The target was a SnoaL-like domain protein from Hyphomicrobiales.

Target sequence: MQLTSPIEAYFAADRGTDRVALTSSFAADAVVKDEGAVHTGHEEILAWRLSSTEKYADLVTEPIEQILDGDRVIVRCKVSGDFPSSPVVLDFAFTLADQKINLLEIH

Starting minibinder sequence: NNSNLTPEERARRRETYEDRVELLRELIPATQAKIERLKRQLRNAGSSNSERRRELRRKLRRARRLLKDVRRMKKRFKRFAAALQ

Predicted structure:
């Protein structure tokens, strides 16, 4: 599956510890909406990305399908880890602006 | 699960947790500085600019929540690293 450049960078940095790699695909004022919470800007998004690995040691997010919807790119992901309902399928809805992720909504 | 890891996997995971602790450690003073900057901006905002003041209060609440979360995660990742020794 071939993904748009900032989205590809998002998944390539996943599970890493490089601050720049974890945030640089996002616009400076980008927003992530996940699990009913809102994370705004690189600092909050960095904390959000690290928090996903706080609960589950083996959390892996694997893109399996891409759906283009106007300005949105929806990446269907198999998310697996050390939790009872693993794996689950979640939709990562990216809104792009100026070749950066401006908004990410999960599910 | 930790008990099923090879020695190499344990070492890699411990290092990853330690790297996360370091990222979070660096983020604490950055977040504290942001909180102080926002407090200064709120003190300096005129009473007639209520929209600006509301915006600054929202940003301040978010920065304080971020600091709390960063401290919690740093503590937890330290414990995870210690458990892999």
């Amino acid at each position: 599956m071939q993904l748009t450049s900032p989205i590809e960078a998002y998944f390539a940095a996943d599970r890493g510890t490089d601050r720049v790699a974890l945030t640089s695909s996002f616009a400076a004022d980008a927003v992530v909406k996940d699990e009913g919470a809102v994370h705004t800007g690189h600092e909050e998004i960095l904390a959000w990305r690290l928090s996903s690995t706080e609960k589950y040691a083996d959390l892996v997010t694997e893109p399996i399908e891409q759906i283009l919807d106007g300005d949105r790119v929806i990446v269907r992901c198999k998310v697996s880890g050390d939790f009872p309902s693993s794996p689950v399928v979640l939709d990562f809805a990216f809104t792009l602006a100026d070749q950066k992720i401006n908004l990410l909504e999960i599910h | 699960n930790n008990s099923n890891l090879t020695p190499e996997e344990r070492a890699r995971r411990r290092e990853t947790y330690e790297d996360r602790v370091e990222l979070l450690r660096e983020l604490i003073p950055a977040t504290q500085a942001k909180i102080e900057r926002l407090k200064r901006q709120l003190r300096n905002a005129g009473s007639s600019n209520s929209e600006r003041r509301r915006e600054l209060r929202r940003k301040l609440r978010r920065a304080r929540r971020l600091l709390k979360d960063v401290r919690r995660m740093k503590k937890r990742f330290k414990r995870f690293a210690a458990a892999l020794q």

Every structure and outcome that follows came from a structural model, so these are plausible predictions that no measurement has checked.

## Design 1: Arg13His + Met73Ile

With Arg13His + Met73Ile, the design was expected to be a weaker binder than the starting sequence, which stayed the running best. On the binder's second helix, Met73 had rested against Ala47, Leu50, Ser51 and Glu54 of a target helix, while the shorter, branched isoleucine reached only Ser51. On the first helix, histidine lost Arg13's salt bridge to the target's Asp58. Either loss of reach could have been responsible.

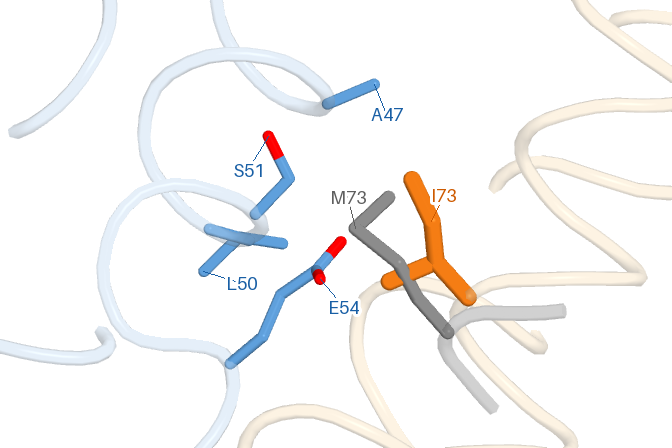
Met73Ile is shown near target Ala47, Leu50, Ser51 and Glu54, with the old side chain gray, the new one orange and target residues blue. Each close-up shows one of several predicted models, with close polar atoms joined by dashes; the text counts only contacts that most of the models share.

## Design 2: Leu23Ile + Leu27Glu

Leu23Ile + Leu27Glu, both on the first helix, was also expected to give a weaker binder and was dropped. Position 23 stayed against the target's Thr17 but traded Arg19 for Leu46. Position 27 left the target's Glu43 to touch Leu46 and form a salt bridge with Arg19. Placing a negative charge near Glu43 may have cost more than that bridge returned.

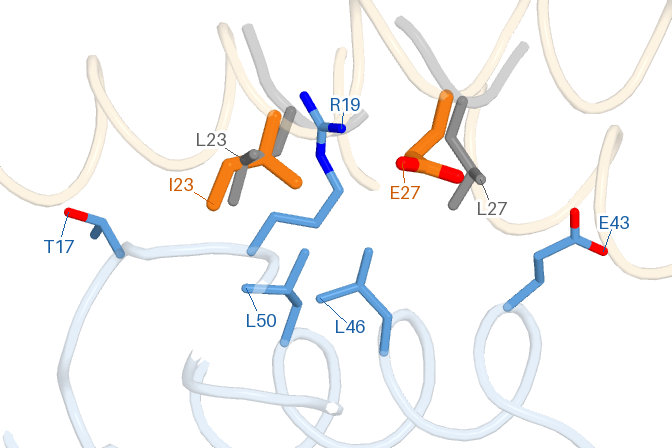
Leu23Ile + Leu27Glu is shown with target Thr17, Arg19, Glu43, Leu46 and Leu50.

## Design 3: Leu23Gln + Phe80Met

Leu23Gln + Phe80Met was expected to make a stronger binder, and this became the running best. Gln23 kept contact with the target's Arg19 and exchanged Thr17 for Leu50. On the second helix, Phe80 had only grazed the target's Glu54, and methionine made no lasting contact.

Elsewhere, the binder's Leu27 gained packing against target Leu46 and Ala47, while binder Asp19, Arg20 and Lys34 lost, respectively, packing with target Thr17, a hydrogen bond to Thr53 and a salt bridge to Glu43. Better nonpolar packing plausibly outweighed those losses, though neither swap could be credited alone.

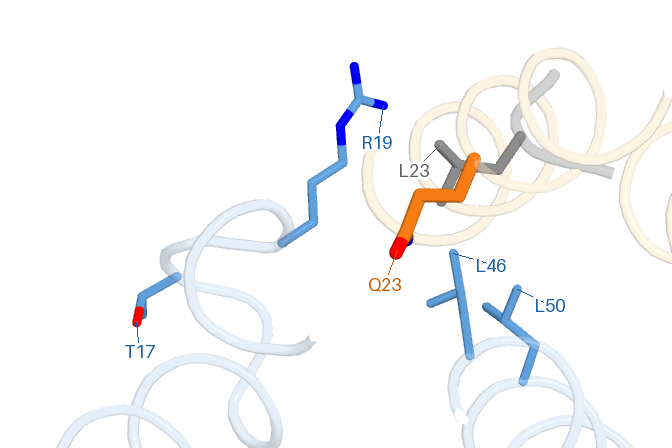
Leu23Gln is shown with target Thr17, Arg19, Leu46 and Leu50.

## Design 4: Leu24Val + Leu66Asn

A much weaker binder than the new running best was expected from Leu24Val + Leu66Asn. On the second helix, Leu66 had lain across the target's Glu43 and Glu44. Asparagine kept only Glu44, and the binder's nearby Arg62 lost its hydrogen bond to the backbone of target Val38. Valine at position 24 scarcely reached the target's Leu50. A polar residue at 66 may have loosened that end of the interface, but its effect was not isolated.

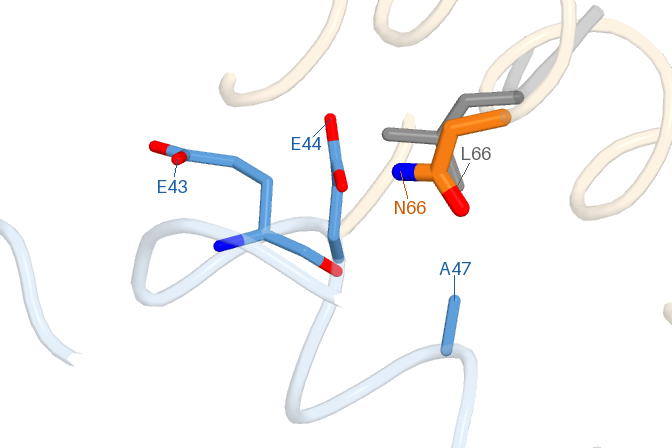
Leu66Asn is shown beside target Glu43, Glu44 and Ala47.

## Design 5: Leu66Met + Phe77Arg

The design with Leu66Met + Phe77Arg was likewise expected to be a much weaker binder. Methionine preserved the contacts with target Glu43 and Glu44. Farther along the second helix, Arg77 still met the target's Glu54 and added hydrogen bonds to Thr53 and the Leu50 backbone, but the binder's Met73 came off Leu50. Polar groups must shed water to make such bonds, so they may have been poor compensation for an aromatic ring.

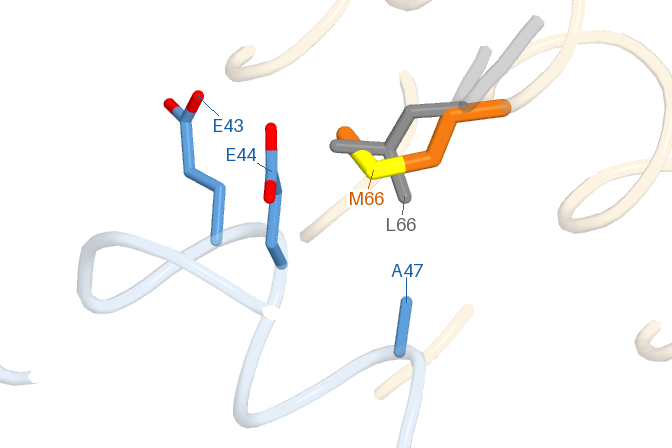
Leu66Met is shown beside target Glu43, Glu44 and Ala47.

## Design 6: Gln23His + Leu27Arg

Gln23His + Leu27Arg was expected to produce a far weaker binder, and the running best stood. Gln23 had touched the target's Arg19 and Leu50, and Leu27 had covered its Glu43, Leu46 and Ala47. The variant could not be placed reliably on the target, so its contacts were unknown. One possibility was that arginine's charge suited neither the nonpolar patch nor the target's nearby Arg19.

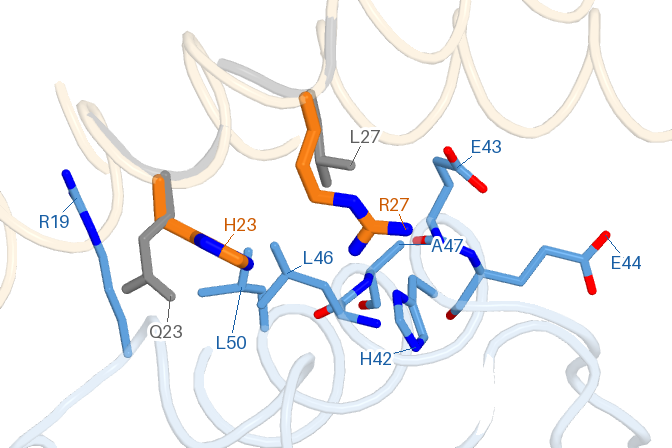
Gln23His + Leu27Arg is laid onto the earlier design's pose, near target Arg19, Glu43, Leu46, Ala47 and Leu50.

## Design 7: Val70Leu

The single swap Val70Leu was expected to leave a weaker binder. Both side chains at this second-helix position only brushed the target's Ala47, so the extra carbon bought no packing. Meanwhile the binder's Leu27 lost Ala47, and its Arg20 regained the hydrogen bond to target Thr53. The larger residue may have shifted how the two helices sat on the target.

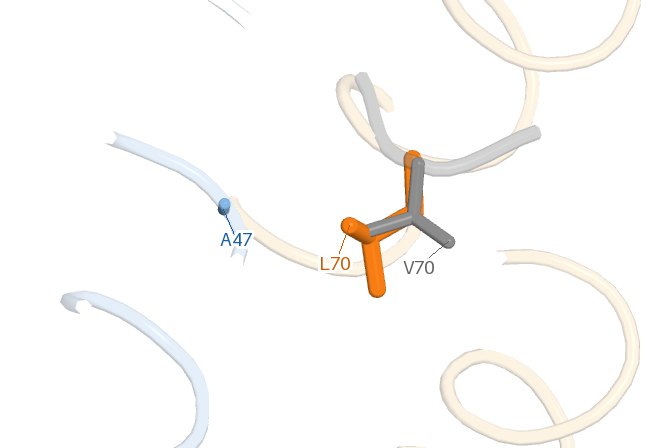
Val70Leu is shown next to target Ala47.

## Design 8: Ala30Ile + Arg62Tyr

For Ala30Ile + Arg62Tyr, the expectation was a much weaker binder. Isoleucine on the first helix made fuller contact with the target's Glu43 than alanine had. Arg62, however, had supplied a salt bridge to target Glu44 and a hydrogen bond to the Val38 backbone. Tyrosine touched and hydrogen-bonded to Glu44 alone, and the binder's Leu66 lost both glutamates. This acidic stretch seemed to prefer a long, positive partner, although the two swaps were not separated.

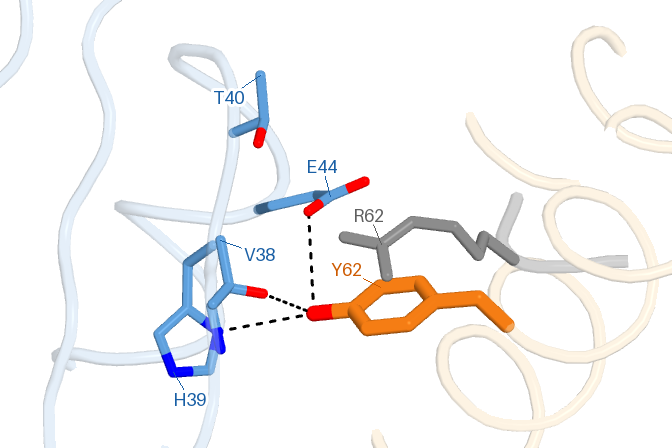
Arg62Tyr is shown with target Val38, His39, Thr40 and Glu44.

## Design 9: Arg20His + Leu27Tyr

Arg20His + Leu27Tyr was set aside as a design expected to be a far weaker binder. Tyr27 kept the target's Glu43 and Leu46, reached His42 and hydrogen-bonded to Thr23, but gave up Ala47. Earlier on the same helix, His20 kept target Leu50 without Thr53, and the binder's Gln23 slipped off Leu50. Despite its added contacts, tyrosine may have been too bulky for the place leucine filled.

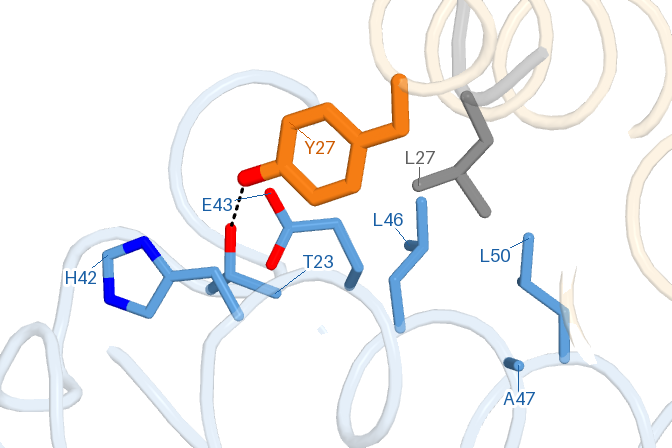
Leu27Tyr is shown among target Thr23, His42, Glu43, Leu46, Ala47 and Leu50.

## Design 10: Arg13Ile + Glu26Tyr

With Arg13Ile + Glu26Tyr, the binder was expected to be about as strong as the running best, and the swaps were not kept. Two first-helix salt bridges disappeared, from Arg13 to target Asp58 and from Glu26 to target Arg19. Isoleucine found no regular partner, while tyrosine leaned on the target's Arg19 and Leu46. Either those bridges were worth little, or the ring's packing made up for them.

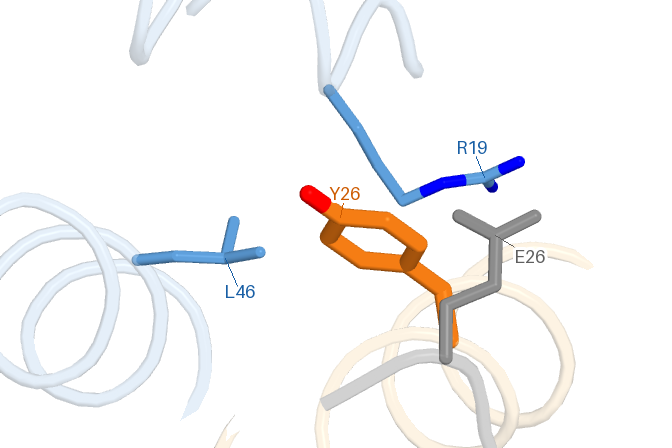
Glu26Tyr is shown near target Arg19 and Leu46.

## Design 11: Lys34His + Arg72Gln

Lys34His + Arg72Gln was expected to yield a much weaker binder. Lys34, on the first helix, had hovered near the target's Thr40, Glu43 and Glu44, and Arg72, on the second, had formed a salt bridge with target Glu54. No dependable arrangement of the new complex emerged, so contacts could not explain the result. Removing two positive charges opposite an acidic surface was a plausible cause.

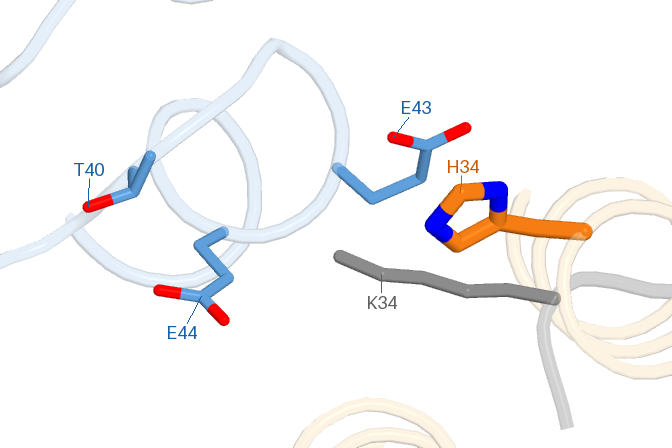
Lys34His is shown near target Thr40, Glu43 and Glu44.

## Design 12: Met73Leu

On its own, Met73Leu was expected to make the design a weaker binder. Leucine held on to the target's Ser51 and Glu54 but lost Ala47 and Leu50, the two nonpolar members of methionine's patch. The binder's Arg20 again hydrogen-bonded to target Thr53. Because leucine is hydrophobic too, the difference probably lay in shape, with methionine's flexible, unbranched chain spanning two turns of the target helix.

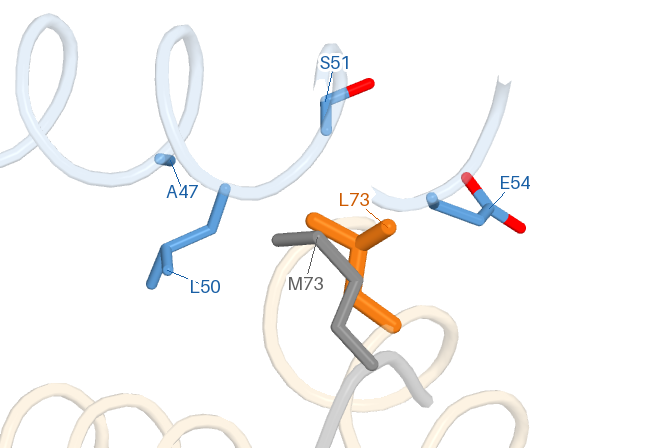
Met73Leu is shown against target Ala47, Leu50, Ser51 and Glu54.

## Design 13: Lys39Glu + Phe77Tyr

A far weaker binder was expected with Lys39Glu + Phe77Tyr. Tyr77 still lay against the target's Glu54 and added hydrogen bonds to Thr53 and the backbones of Leu50 and Glu54, while the binder's Arg62 lost its bond to target Val38. Position 39, on the first helix, had no stable target contact either way. Accommodating the hydroxyl may have displaced the binder, or the charge reversal may have reduced its attraction to this acidic site.

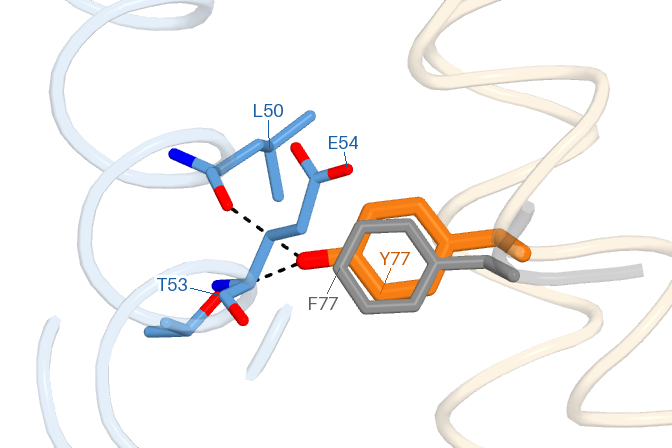
Phe77Tyr is shown with target Leu50, Thr53 and Glu54.

## Design 14: Gln23Phe + Val70Phe

Gln23Phe + Val70Phe was another design expected to be a much weaker binder. Both rings gained packing, Phe23 with the target's Leu46 and Phe70 with its Ala47. Their neighbors paid for it: binder Leu27 lost target Glu43 and Ala47, and binder Arg20 lost target Leu50. As with Val70Leu, extra bulk appeared to draw Leu27 out of its place.

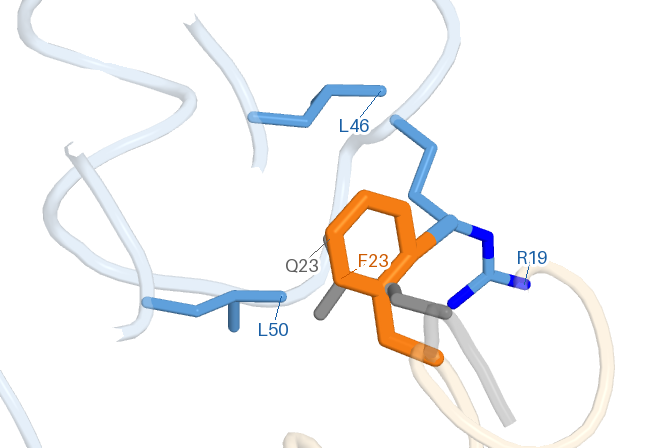
Gln23Phe is shown with target Arg19, Leu46 and Leu50.

## Design 15: Arg13His + Met73Ser

Arg13His + Met73Ser was expected to give a far weaker binder, leaving Design 3 as the running best. The model found no convincing placement for it. Serine was presumably too small and polar to cover target Ala47, Leu50, Ser51 and Glu54 as methionine had. The same histidine had accompanied a smaller setback in Design 1, which pointed toward position 73, although the two designs had different parents.

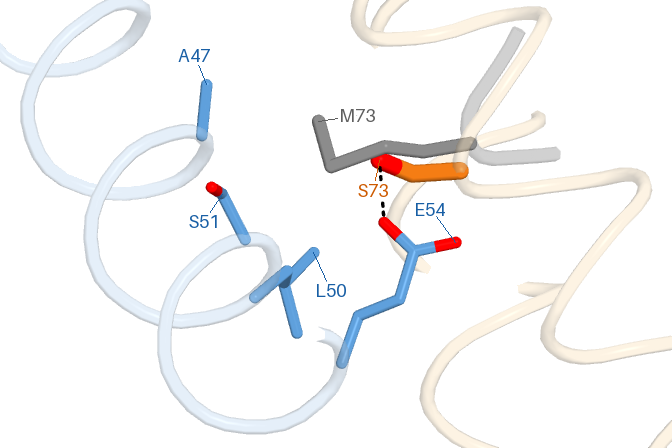
Met73Ser is shown with target Ala47, Leu50, Ser51 and Glu54.

## Design 16: Arg20Asn + Thr31Val

Arg20Asn + Thr31Val, both on the first helix, was expected to make a stronger binder and became the running best. Valine, which has a methyl where threonine has a hydroxyl, turned a glancing contact with the target's Glu43 into steady packing. Asn20 kept target Leu50 and released Thr53, which the binder's Phe77 now touched.

The gain may have come from nonpolar contact with the glutamate's carbon stem, from removing a long arginine, or from both. Arg20's hydrogen bond to target Thr53 had returned in several unfavored designs, suggesting that it was of little value.

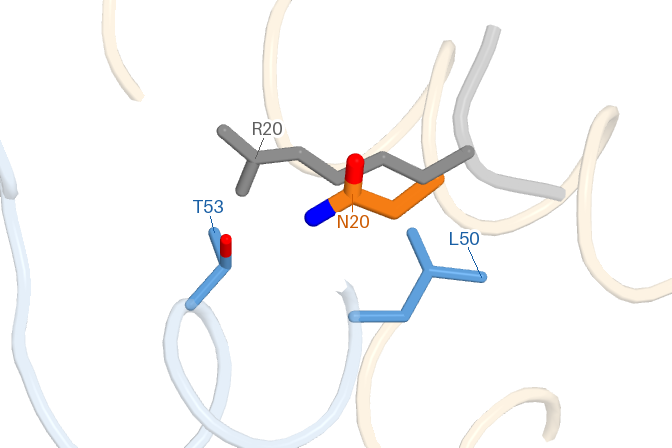
Arg20Asn is shown beside target Leu50 and Thr53.

## Design 17: Leu24Ser

Adding Leu24Ser was expected to give a stronger binder still, and it took over as the running best. Leucine had pressed on the target's Leu50, whereas serine hardly reached it. The binder's Phe77 now lay against target Leu50 in place of Thr53, and its Arg62 added packing with target Glu44. The small side chain may have made room for the ring to settle. Valine here had been part of an unfavored design, but it was bulkier than serine and came with Leu66Asn.

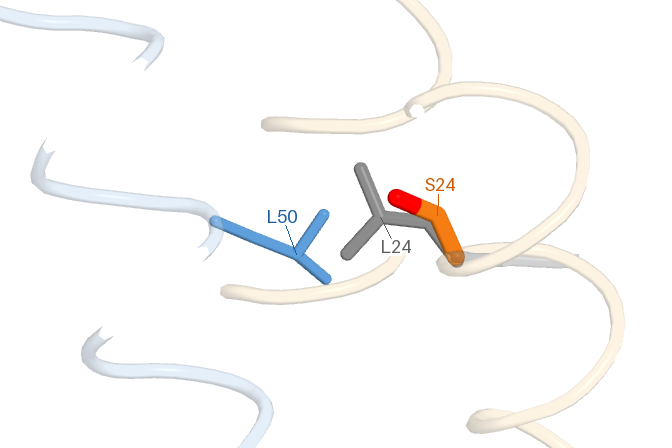
Leu24Ser is shown next to target Leu50.

## Design 18: Tyr17Phe + Phe77Ile

Tyr17Phe + Phe77Ile was expected to result in a weaker binder and was not kept. Position 17, on the first helix, stayed marginal, skimming target Thr53 and no longer Ala57. Ile77 retained target Glu54 but lost Leu50. Although the binder's Met80 picked up Glu54, its Arg72 lost the salt bridge there, and its Met73 lost target Ala47 and Glu54. The ring at 77 had probably helped seat this stretch of helix, though Tyr17Phe could also have contributed.

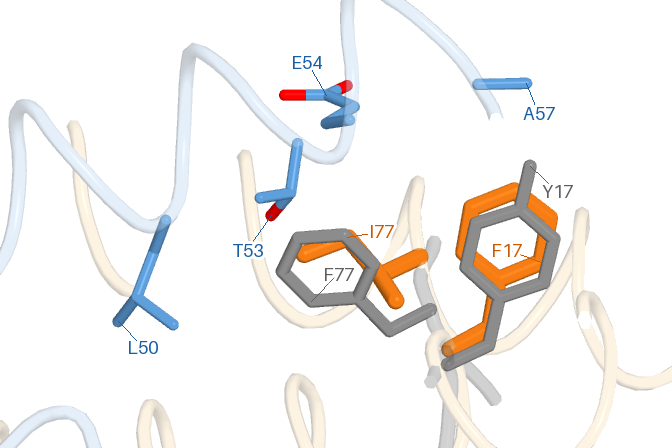
Tyr17Phe + Phe77Ile is shown with target Leu50, Thr53, Glu54 and Ala57.

## The design carried forward

The overall best was Design 17, which carried Arg20Asn + Leu23Gln + Leu24Ser + Thr31Val + Phe80Met. It was expected to be a much stronger binder than the starting design, and its interface was modelled with confidence.

Final sequence: NNSNLTPEERARRRETYEDNVEQSRELIPAVQAKIERLKRQLRNAGSSNSERRRELRRKLRRARRLLKDVRRMKKRFKRMAAALQ

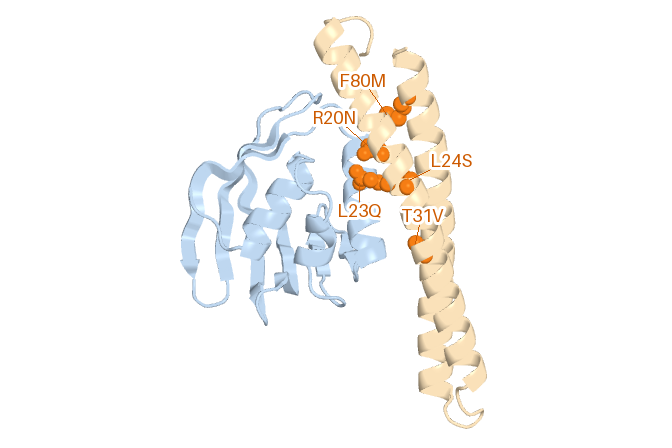
The whole final complex is shown with the target pale blue, the binder pale orange and the side chains that differ from the start as orange spheres.

## What this target wanted

The predictions favored a binder that covered the target helix from Glu43 to Glu54 with well-fitted nonpolar side chains. The binder's Leu27 lay on target Glu43, Leu46 and Ala47, with binder Val31 and Leu66 also meeting Glu43. Binder Met73 spanned target Ala47, Leu50, Ser51 and Glu54, and binder Phe77 covered Leu50 and Glu54. The case for methionine was the clearest, since even leucine alone was disfavored there.

Positive residues were favored around that core, with binder Arg62 pairing with target Glu44 and the Val38 backbone, and binder Arg72 and Arg76 with target Glu54. Binder Arg13 reached the target's loop residues Asp58 and Asp82, though it seemed more replaceable. Near target Leu50, the favored binder had neutral polar residues at 20 and 23 and a small serine at 24.

The predictions went against extra bulk at binder position 70, charged or aromatic residues at 27, the tested replacements at 66 and 77, and loss of positive charge opposite the target's glutamates, although most of that evidence came from paired swaps. Throughout, they tended to favor keeping the central packing intact over adding hydrogen bonds or larger side chains.